The target was an immunity 70 family protein from Paenibacillus.

Target sequence: MAVAFKAEFLYYVVGSGSFLHSFFSTIAYRLESKEWGSVYPILMKQLYDSKVESESLPELRNEVVRVREELKLFPPTDIIWDFDDLSKQPPWGDNISPEITSLSNYFVSSEGKDLFNLILMAIDEATEAGITLEITEFP

Starting antibody Fv, numbered sequentially along each chain: VH: DVQLVEPGAELVQPGASVKMSCKASGYTIAKYKMNWEKQRPGKGLEWIGNIRLLYNTINYDDKFKSKATLTIDTSSNTAYMQLSSLTSEDSAVYYCTRSQGLILAYWGQGTSVTVSS VL: DIVMTQSQKFMSTSVGDRVSITCKASQNIVFQLAWYQQKPGQSPKALIYLASNRHTGVPDRFTGSGSGTDFTLTISNVQSEDLADYFCLQVRSSSYTFGGGTKLEIK

The predicted pose of the binder on its target:
Amino acid sequence: MAVAFKAEFLYYVVGSGSFLHSFFSTIAYRLESKEWGSVYPILMKQLYDSKVESESLPELRNEVVRVREELKLFPPTDIIWDFDDLSKQPPWGDNISPEITSLSNYFVSSEGKDLFNLILMAIDEATEAGITLEITEFP
Amino acid sequence: DVQLVEPGAELVQPGASVKMSCKASGYTIAKYKMNWEKQRPGKGLEWIGNIRLLYNTINYDDKFKSKATLTIDTSSNTAYMQLSSLTSEDSAVYYCTRSQGLILAYWGQGTSVTVSS
Amino acid sequence: DIVMTQSQKFMSTSVGDRVSITCKASQNIVFQLAWYQQKPGQSPKALIYLASNRHTGVPDRFTGSGSGTDFTLTISNVQSEDLADYFCLQVRSSSYTFGGGTKLEIK
Repeated sequence: MAVAFKAEFLYYVVGSGSFLHSFFSTIAYRLESKEWGSVYPILMKQLYDSKVESESLPELRNEVVRVREELKLFPPTDIIWDFDDLSKQPPWGDNISPEITSLSNYFVSSEGKDLFNLILMAIDEATEAGITLEITEFP
Repeated sequence: DVQLVEPGAELVQPGASVKMSCKASGYTIAKYKMNWEKQRPGKGLEWIGNIRLLYNTINYDDKFKSKATLTIDTSSNTAYMQLSSLTSEDSAVYYCTRSQGLILAYWGQGTSVTVSS
Repeated sequence: DIVMTQSQKFMSTSVGDRVSITCKASQNIVFQLAWYQQKPGQSPKALIYLASNRHTGVPDRFTGSGSGTDFTLTISNVQSEDLADYFCLQVRSSSYTFGGGTKLEIK
């Protein structure tokens, strides 16, 4: 199942649901001391579990920027594929581009786009339009 | 309106399996966590597990890992729970619940399972 | 597993009174606790999430408080329709656990 960030009619394609889940899993494990949503509640609770209303998008943006900065301190080998089953590994193993230097640039969409750039574009579009942002399946 | 519809009762034999349904309406079932709970008189509520197809995640409480199997049929917008190797300890009311963030916001009416002695 | 303890199994009160139902976690769950009400013959209904936030449609006589390990549901100006079992639920871990419940009886 492919997933995307959605701002009304606009889709920002991510990739598989498992891949996007690994992004959230890595944040919870590495940046939230294994306490899901304790530090970045808009991103990890509202966006992950449902949708983010336009009033919360400025704080969501701040959370995403902070996550990107903090993940620069972690090597790519610190990826957490599935928070709920730590034995699971990425399908590609250690076979990653040498251009990936930390967890801040590890996450690349199925279309080759930096995931942080993708989510920030989606947040900015939703903010400008005064609409909700959500994660949904991509048809 | 979000609604979860469960069958009212199941009478089953010891050692058998039962597969109960939870038909969702008012939303796309794959998008939200669907939880299952067990309630026996005097034992309170026990969380069994949840499933969310959007992220391809399934979680079970340790007590239920070998007892329960959670699935979703997207074409019928229906969640299922199968209980295997039934004993009298499995006689209970079973609820399906849809999460809204960290709250179990929508509850089915419950399926009463009776395992005959 | 995180064990949730509701030490009061039964409580009796009168219409108009104020009653407090307690819930204790075996380890720090910060504020990741919810409260549910189950009236006789009905499915449970959500009351409180994140320890203190009322769910949609819940009267303001229901208040939640606490953090860490000690949590309280307070019902002010108790009404006859508040006759129910009350359960806490922790949602800190991937494996949720309920408290044992408190039955509130109205004289």

All structures and changes in binding described here were predicted, and none was measured.

## Trial 1: VH 55 and 57

Swapping VH Tyr55 to Thr and VH Thr57 to Arg weakened the modelled interaction, so the starting design remained the template. In CDR-H2, Tyr55 had rested against target Leu20, His21, Tyr48 and Ile135 and hydrogen-bonded to the Tyr48 backbone, while Thr57 had met target His21. The variant could not be placed reliably. Losing the ring from a largely hydrophobic patch was a plausible cause, as was crowding by arginine.

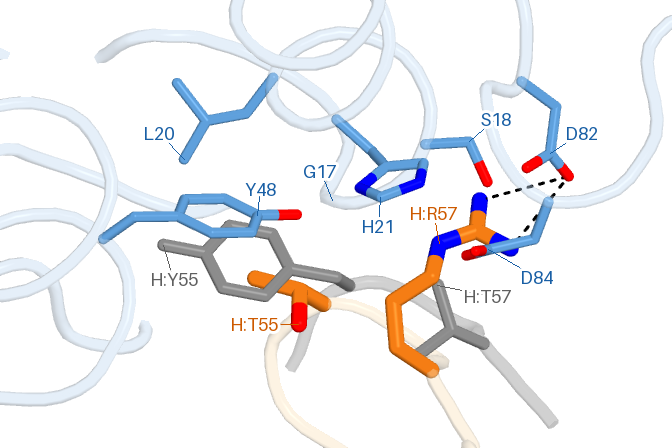
VH Tyr55 to Thr and Thr57 to Arg near target Leu20, His21 and Tyr48, with old side chains gray, new ones orange and target residues blue. Dashes in these pictures mark polar contacts in a single prediction; the text goes by what most predictions agree on, which may be fewer bonds.

## Trial 2: VH 56, VL 32 and 94

With VH Asn56 to Glu, VL Gln32 to Arg and VL Ser94 to Arg, the design ranked higher and became the template. VH Asn56 had only grazed target Ser18, whereas glutamate lay against the helical Gly17 and Ser18, hydrogen-bonding to the Ser18 side chain and the Met1 and Ser18 backbones. In CDR-L1, Arg32 kept the hydrogen bond to the target Trp36 backbone and added a salt bridge to target Glu35. In CDR-L3, Arg94 turned a marginal contact with target Asp84 into packing and a backbone hydrogen bond.

Elsewhere, VH Tyr55 gained target Phe24, while VH Leu54 lost target Glu137 and VH Leu102 lost target Lys45. Longer reach and positive charge facing acidic loops probably helped, although no swap was isolated.

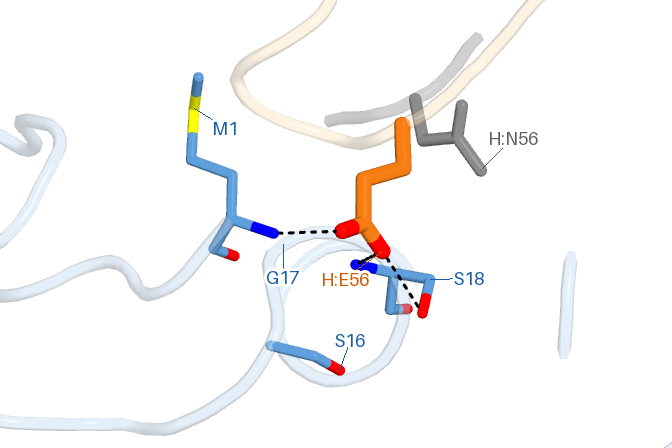
VH Asn56 to Glu beside target Met1, Ser16, Gly17 and Ser18.

## Trial 3: VH 32 and 59

VH Tyr32 to Glu with VH Asn59 to Arg was expected to reduce affinity and was not kept. The CDR-H1 tyrosine had hydrogen-bonded to target Ser50, but glutamate found no lasting partner. VH Arg59 retained the packing against target Asp84, and both it and VL Arg94 formed salt bridges there. These gains were apparently outweighed, as VH Arg52 also lost its bond to the target Tyr48 backbone, VH Tyr55 left target Phe24, and VL Arg32 lost its bridge to target Glu35.

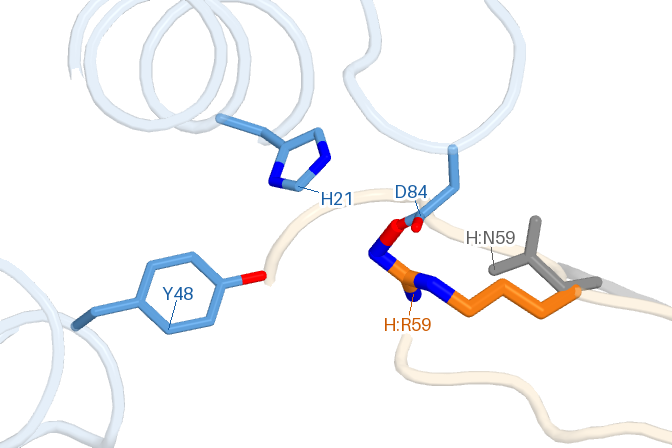
VH Asn59 to Arg with target His21, Tyr48 and Asp84.

## Trial 4: VH 102 and VL 53

The swaps VH Leu102 to Met and VL Asn53 to Asp strengthened the modelled interaction, and both entered the template. Neither position, in CDR-H3 and CDR-L2 respectively, touched the target consistently before or after, so the contacts did not explain the gain.

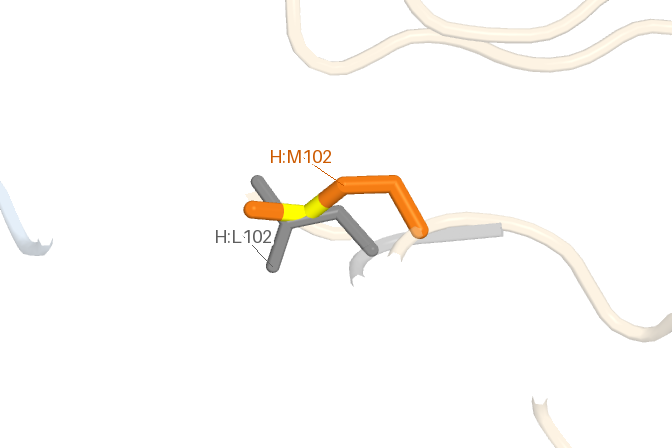
VH Leu102 to Met, with no target residue near enough to draw.

## Trial 5: VH 31, 53 and 54

Combining VH Lys31 to Tyr, Leu53 to Tyr and Leu54 to Phe gave a design that ranked far lower and was discarded. VH Lys31 had formed a salt bridge with target Glu134 and touched Thr136. VH Leu53 had covered target Met1, and VH Leu54 had nestled against the target strand residues Val3, Ile135 and Thr136. No dependable binding mode emerged, perhaps because the aromatic rings were too bulky for this surface.

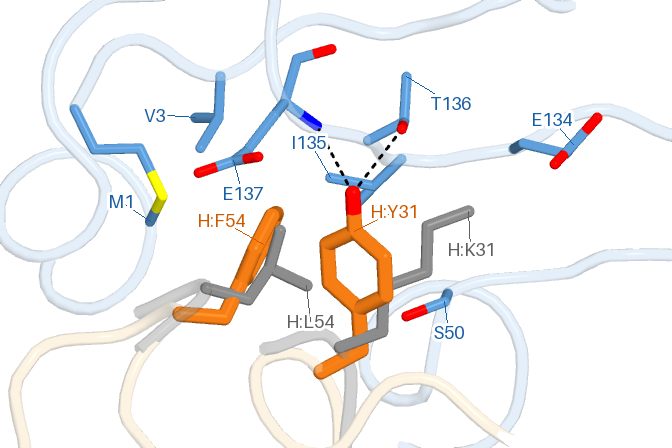
VH Leu54 to Phe and Lys31 to Tyr near target Val3 and Glu134 through Glu137.

## Trial 6: VH 31 and VL 94

After VH Lys31 to Leu and VL Arg94 to Tyr, the modelled interaction got weaker and the template was retained. The uncharged leucine gave up the salt bridge to target Glu134 and only brushed target Ser50, Thr136 and Glu137. VL Tyr94 still leaned on target Asp84 but lacked arginine's backbone hydrogen bond. VH Arg52 gained a hydrogen bond to target Ser50, which seemingly did not compensate.

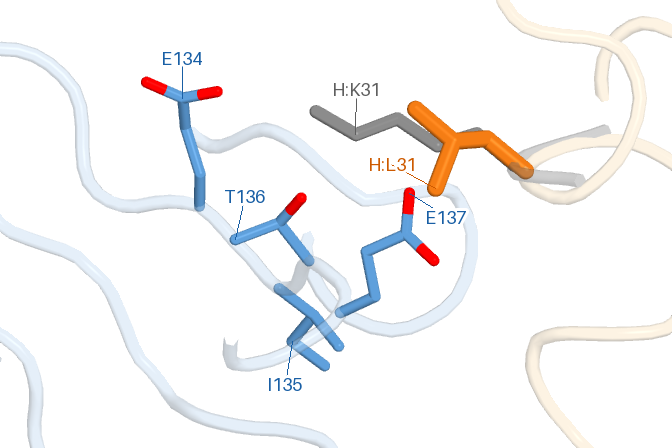
VH Lys31 to Leu beside target Glu134 through Glu137.

## Trial 7: VH 101 and VL 92

VH Gly101 to Lys and VL Arg92 to Met together were expected to reduce affinity sharply, and both were dropped. The backbone of Gly101, in CDR-H3, had hydrogen-bonded to target Asp49, and VL Arg92 had paired with the charge of target Glu35. The variant's placement was uncertain. Methionine could not supply that salt bridge, and a side chain at VH 101 may have distorted the loop.

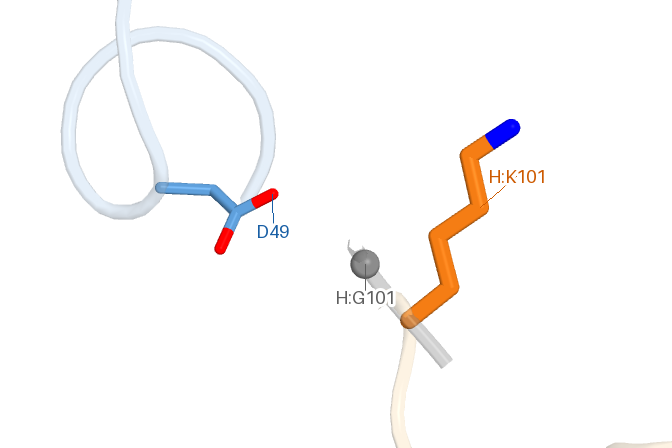
VH Gly101 to Lys next to target Asp49.

## Trial 8: VH 52 and VL 94

The variant carrying VH Arg52 to Phe and VL Arg94 to Lys ranked far below the template and was set aside. The arginines had hydrogen-bonded to the target backbone at Tyr48 and Asp84, respectively. No convincing complex was predicted, possibly because a phenyl ring offered no such bond and lysine preserved arginine's charge without its geometry.

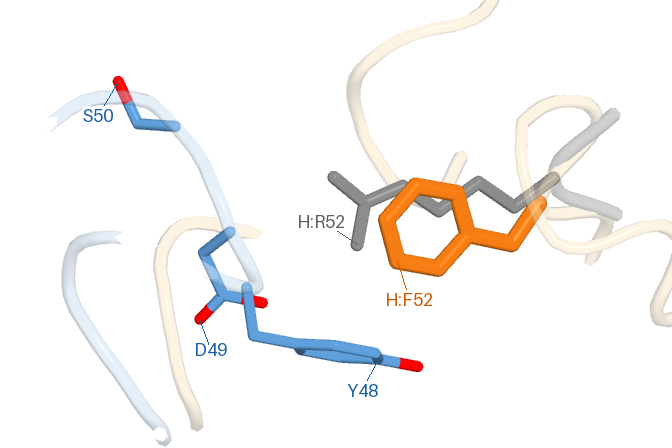
VH Arg52 to Phe with target Tyr48, Asp49 and Ser50.

## Trial 9: VH 30 and 54

Swapping VH Ala30 to Arg and VH Leu54 to Tyr made the modelled interaction much weaker, leaving the template unchanged. The CDR-H1 alanine had lain just within reach of target Met1 and Glu137, and the leucine against target Val3, Ile135 and Thr136. The variant had no well-defined position on the target. As in trial 5, excess bulk beside the strands was a possible reason.

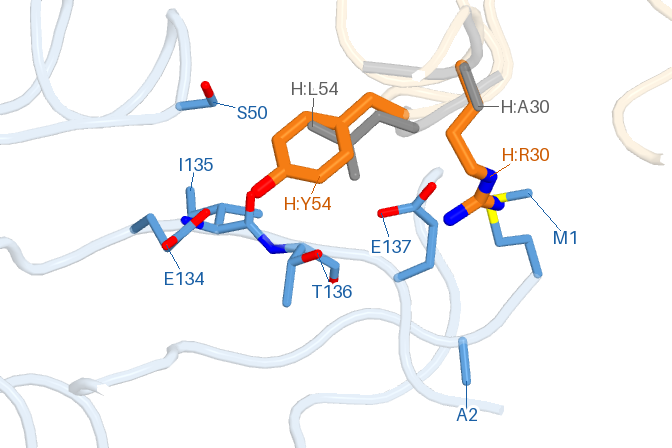
VH Leu54 to Tyr and Ala30 to Arg, overlaid on the template's pose, near target Met1 and Glu134 through Glu137.

## Trial 10: VH 31 and VL 50

VH Lys31 to Leu, now paired with VL Leu50 to Gly, was expected to enhance affinity, and this design became the template. VH 31 exchanged its contacts with target Glu134 and Thr136 for a hydrogen bond from its own backbone to target Ser50, which VH Arg52 also engaged. VL 50, in CDR-L2, made no persistent contact in either form. Since the same VH swap had appeared in the lower-ranked trial 6, the partner swap evidently mattered, and leucine alone could not be credited.

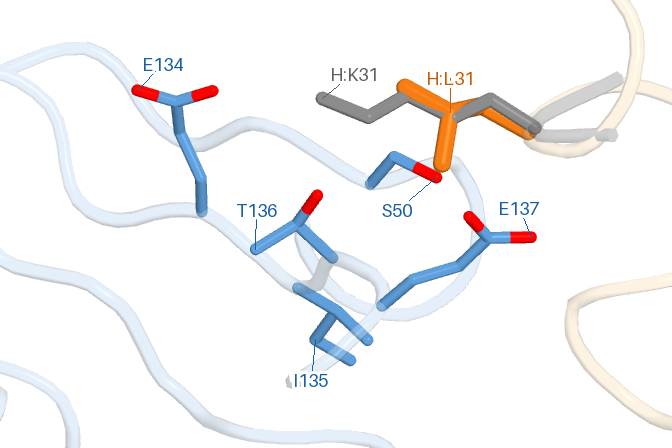
VH Lys31 to Leu with target Ser50 and Glu134 through Glu137.

## Trial 11: VH 54 and 59

With VH Leu54 to Ala and VH Asn59 to Gly, the design ranked much lower and was not carried forward. Alanine lost leucine's packing against target Val3, Ile135 and Thr136, merely skimming Met1, Val3 and Gly17. VH 59 lost a faint contact with target Asp84, while VH Ala30 settled against target Met1. Reduced hydrophobic packing seemed the likelier cause, though glycine may also have loosened CDR-H2.

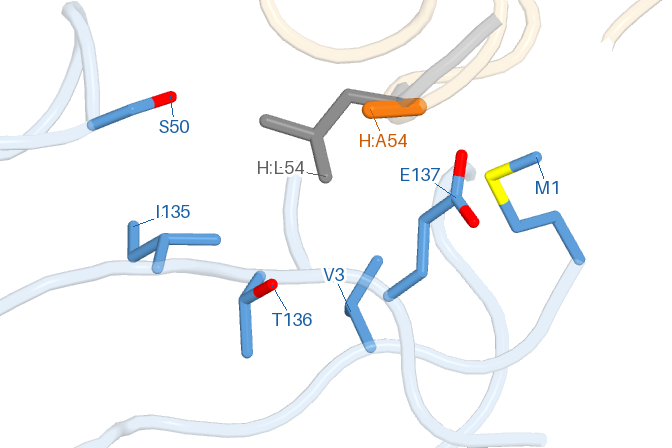
VH Leu54 to Ala near target Met1, Val3, Ile135 and Thr136.

## Trial 12: VH 54 and 57

VH Leu54 to Glu plus VH Thr57 to Ile greatly weakened the modelled interaction, and the template stood. The leucine had occupied the target's strand patch and the threonine had touched target His21, but the variant could not be positioned with confidence. A carboxylate beside target Val3 and Ile135 was probably costly to bury, although isoleucine may have contributed.

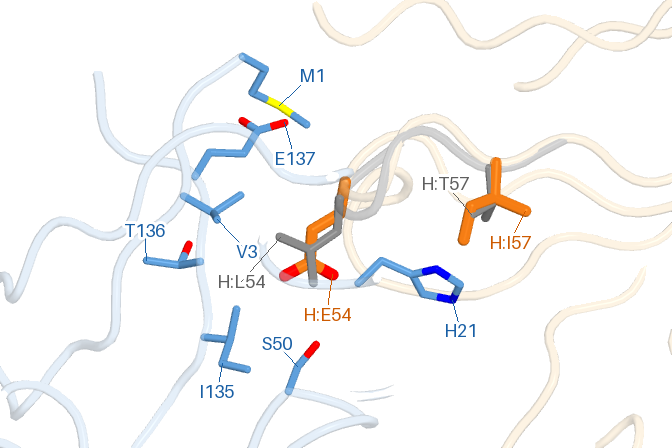
VH Leu54 to Glu and Thr57 to Ile, overlaid on the template's pose, with target Val3, His21, Ile135 and Thr136.

## Trial 13: VH 52 and 56

The swaps VH Arg52 to Lys and VH Glu56 to Leu were expected to reduce affinity substantially and were not adopted. The arginine had formed a salt bridge with target Asp49 and hydrogen bonds to Ser50 and the Tyr48 backbone. The glutamate had sat against target Gly17 and Ser18, bonding to the latter. No trustworthy arrangement was found. Lysine may have been unable to span arginine's network, and leucine had no polar group for target Ser18.

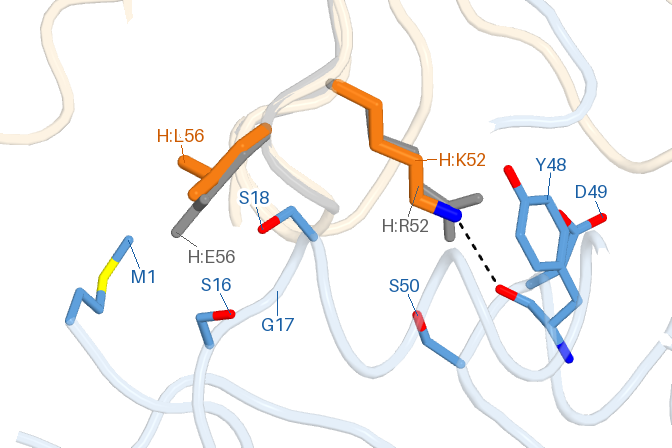
VH Glu56 to Leu and Arg52 to Lys near target Gly17, Ser18 and Tyr48 through Ser50.

## Trial 14: VH 31 and VL 32

Returning VH Leu31 to Lys while swapping VL Arg32 to Tyr gave a far lower ranking, so neither swap was kept. Lysine recovered the salt bridge to target Glu134 and packed against target Ser50 in place of the backbone hydrogen bond. Tyrosine lost the bridge to target Glu35 and the bond to the Trp36 backbone, scarcely reaching either, and VL Arg92 stopped packing against that glutamate.

Target Ser50 traded its hydrogen bond with VH Arg52 for one with VH Tyr32, and target Asp84 gained packing from VH Asn59 and a backbone bond from VL Arg94. Because VH Lys31 had been tolerated in earlier templates, the losses around target Glu35 were the more plausible explanation.

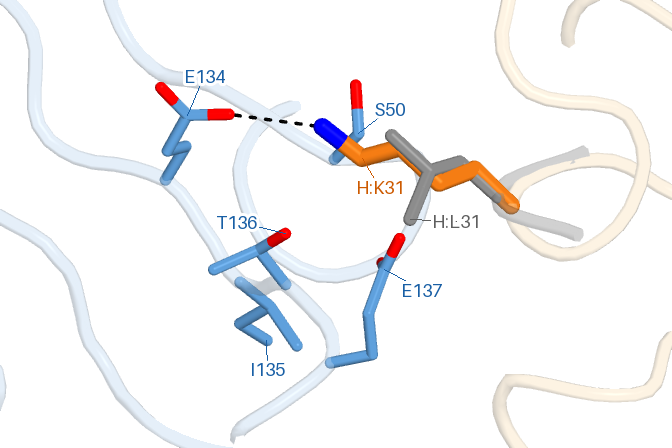
VH Leu31 to Lys beside target Ser50 and Glu134 through Glu137.

## Final design and target preferences

The best design was that of trial 10, which ranked far higher than the start. It carried VH Lys31 to Leu, Asn56 to Glu and Leu102 to Met, with VL Gln32 to Arg, Leu50 to Gly, Asn53 to Asp and Ser94 to Arg. Its interface was predicted with moderate confidence.

Final sequence: VH: DVQLVEPGAELVQPGASVKMSCKASGYTIALYKMNWEKQRPGKGLEWIGNIRLLYETINYDDKFKSKATLTIDTSSNTAYMQLSSLTSEDSAVYYCTRSQGMILAYWGQGTSVTVSS VL: DIVMTQSQKFMSTSVGDRVSITCKASQNIVFRLAWYQQKPGQSPKALIYGASDRHTGVPDRFTGSGSGTDFTLTISNVQSEDLADYFCLQVRSRSYTFGGGTKLEIK

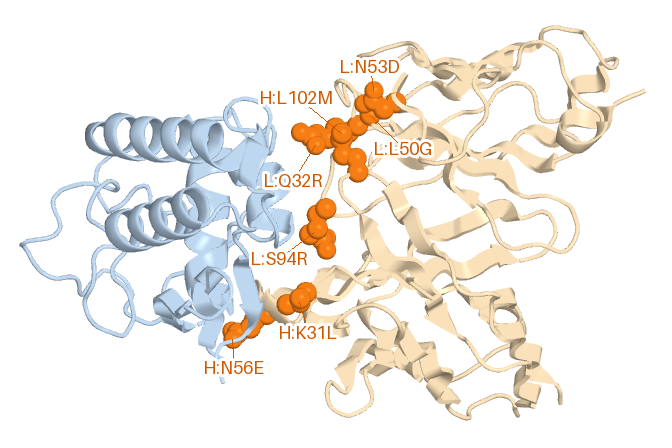
The final complex, with the target pale blue, the binder pale orange and side chains that differ from the start as orange spheres.

Because swaps always came in groups, preferences at single positions remained inferences. The predictions favored an interface centered on CDR-H2, with a medium-sized aliphatic side chain at VH 54 against target Val3, Ile135 and Thr136, and tyrosine at VH 55 against target Leu20, His21, Phe24 and Tyr48. Around these, they favored arginine at VH 52 for target Tyr48 through Ser50, glutamate at VH 56 for target Ser18, a compact threonine at VH 57 and glycine at VH 101. Arginines suited the acidic loops, with VL 32 and 92 facing target Glu35 and VL 94 facing target Asp84.

The predictions disfavored designs that made VH 54 aromatic, tiny or charged, removed the ring at VH 55, or replaced those arginines. Extra salt bridges to target Asp84 brought no predicted net benefit when contacts elsewhere were lost.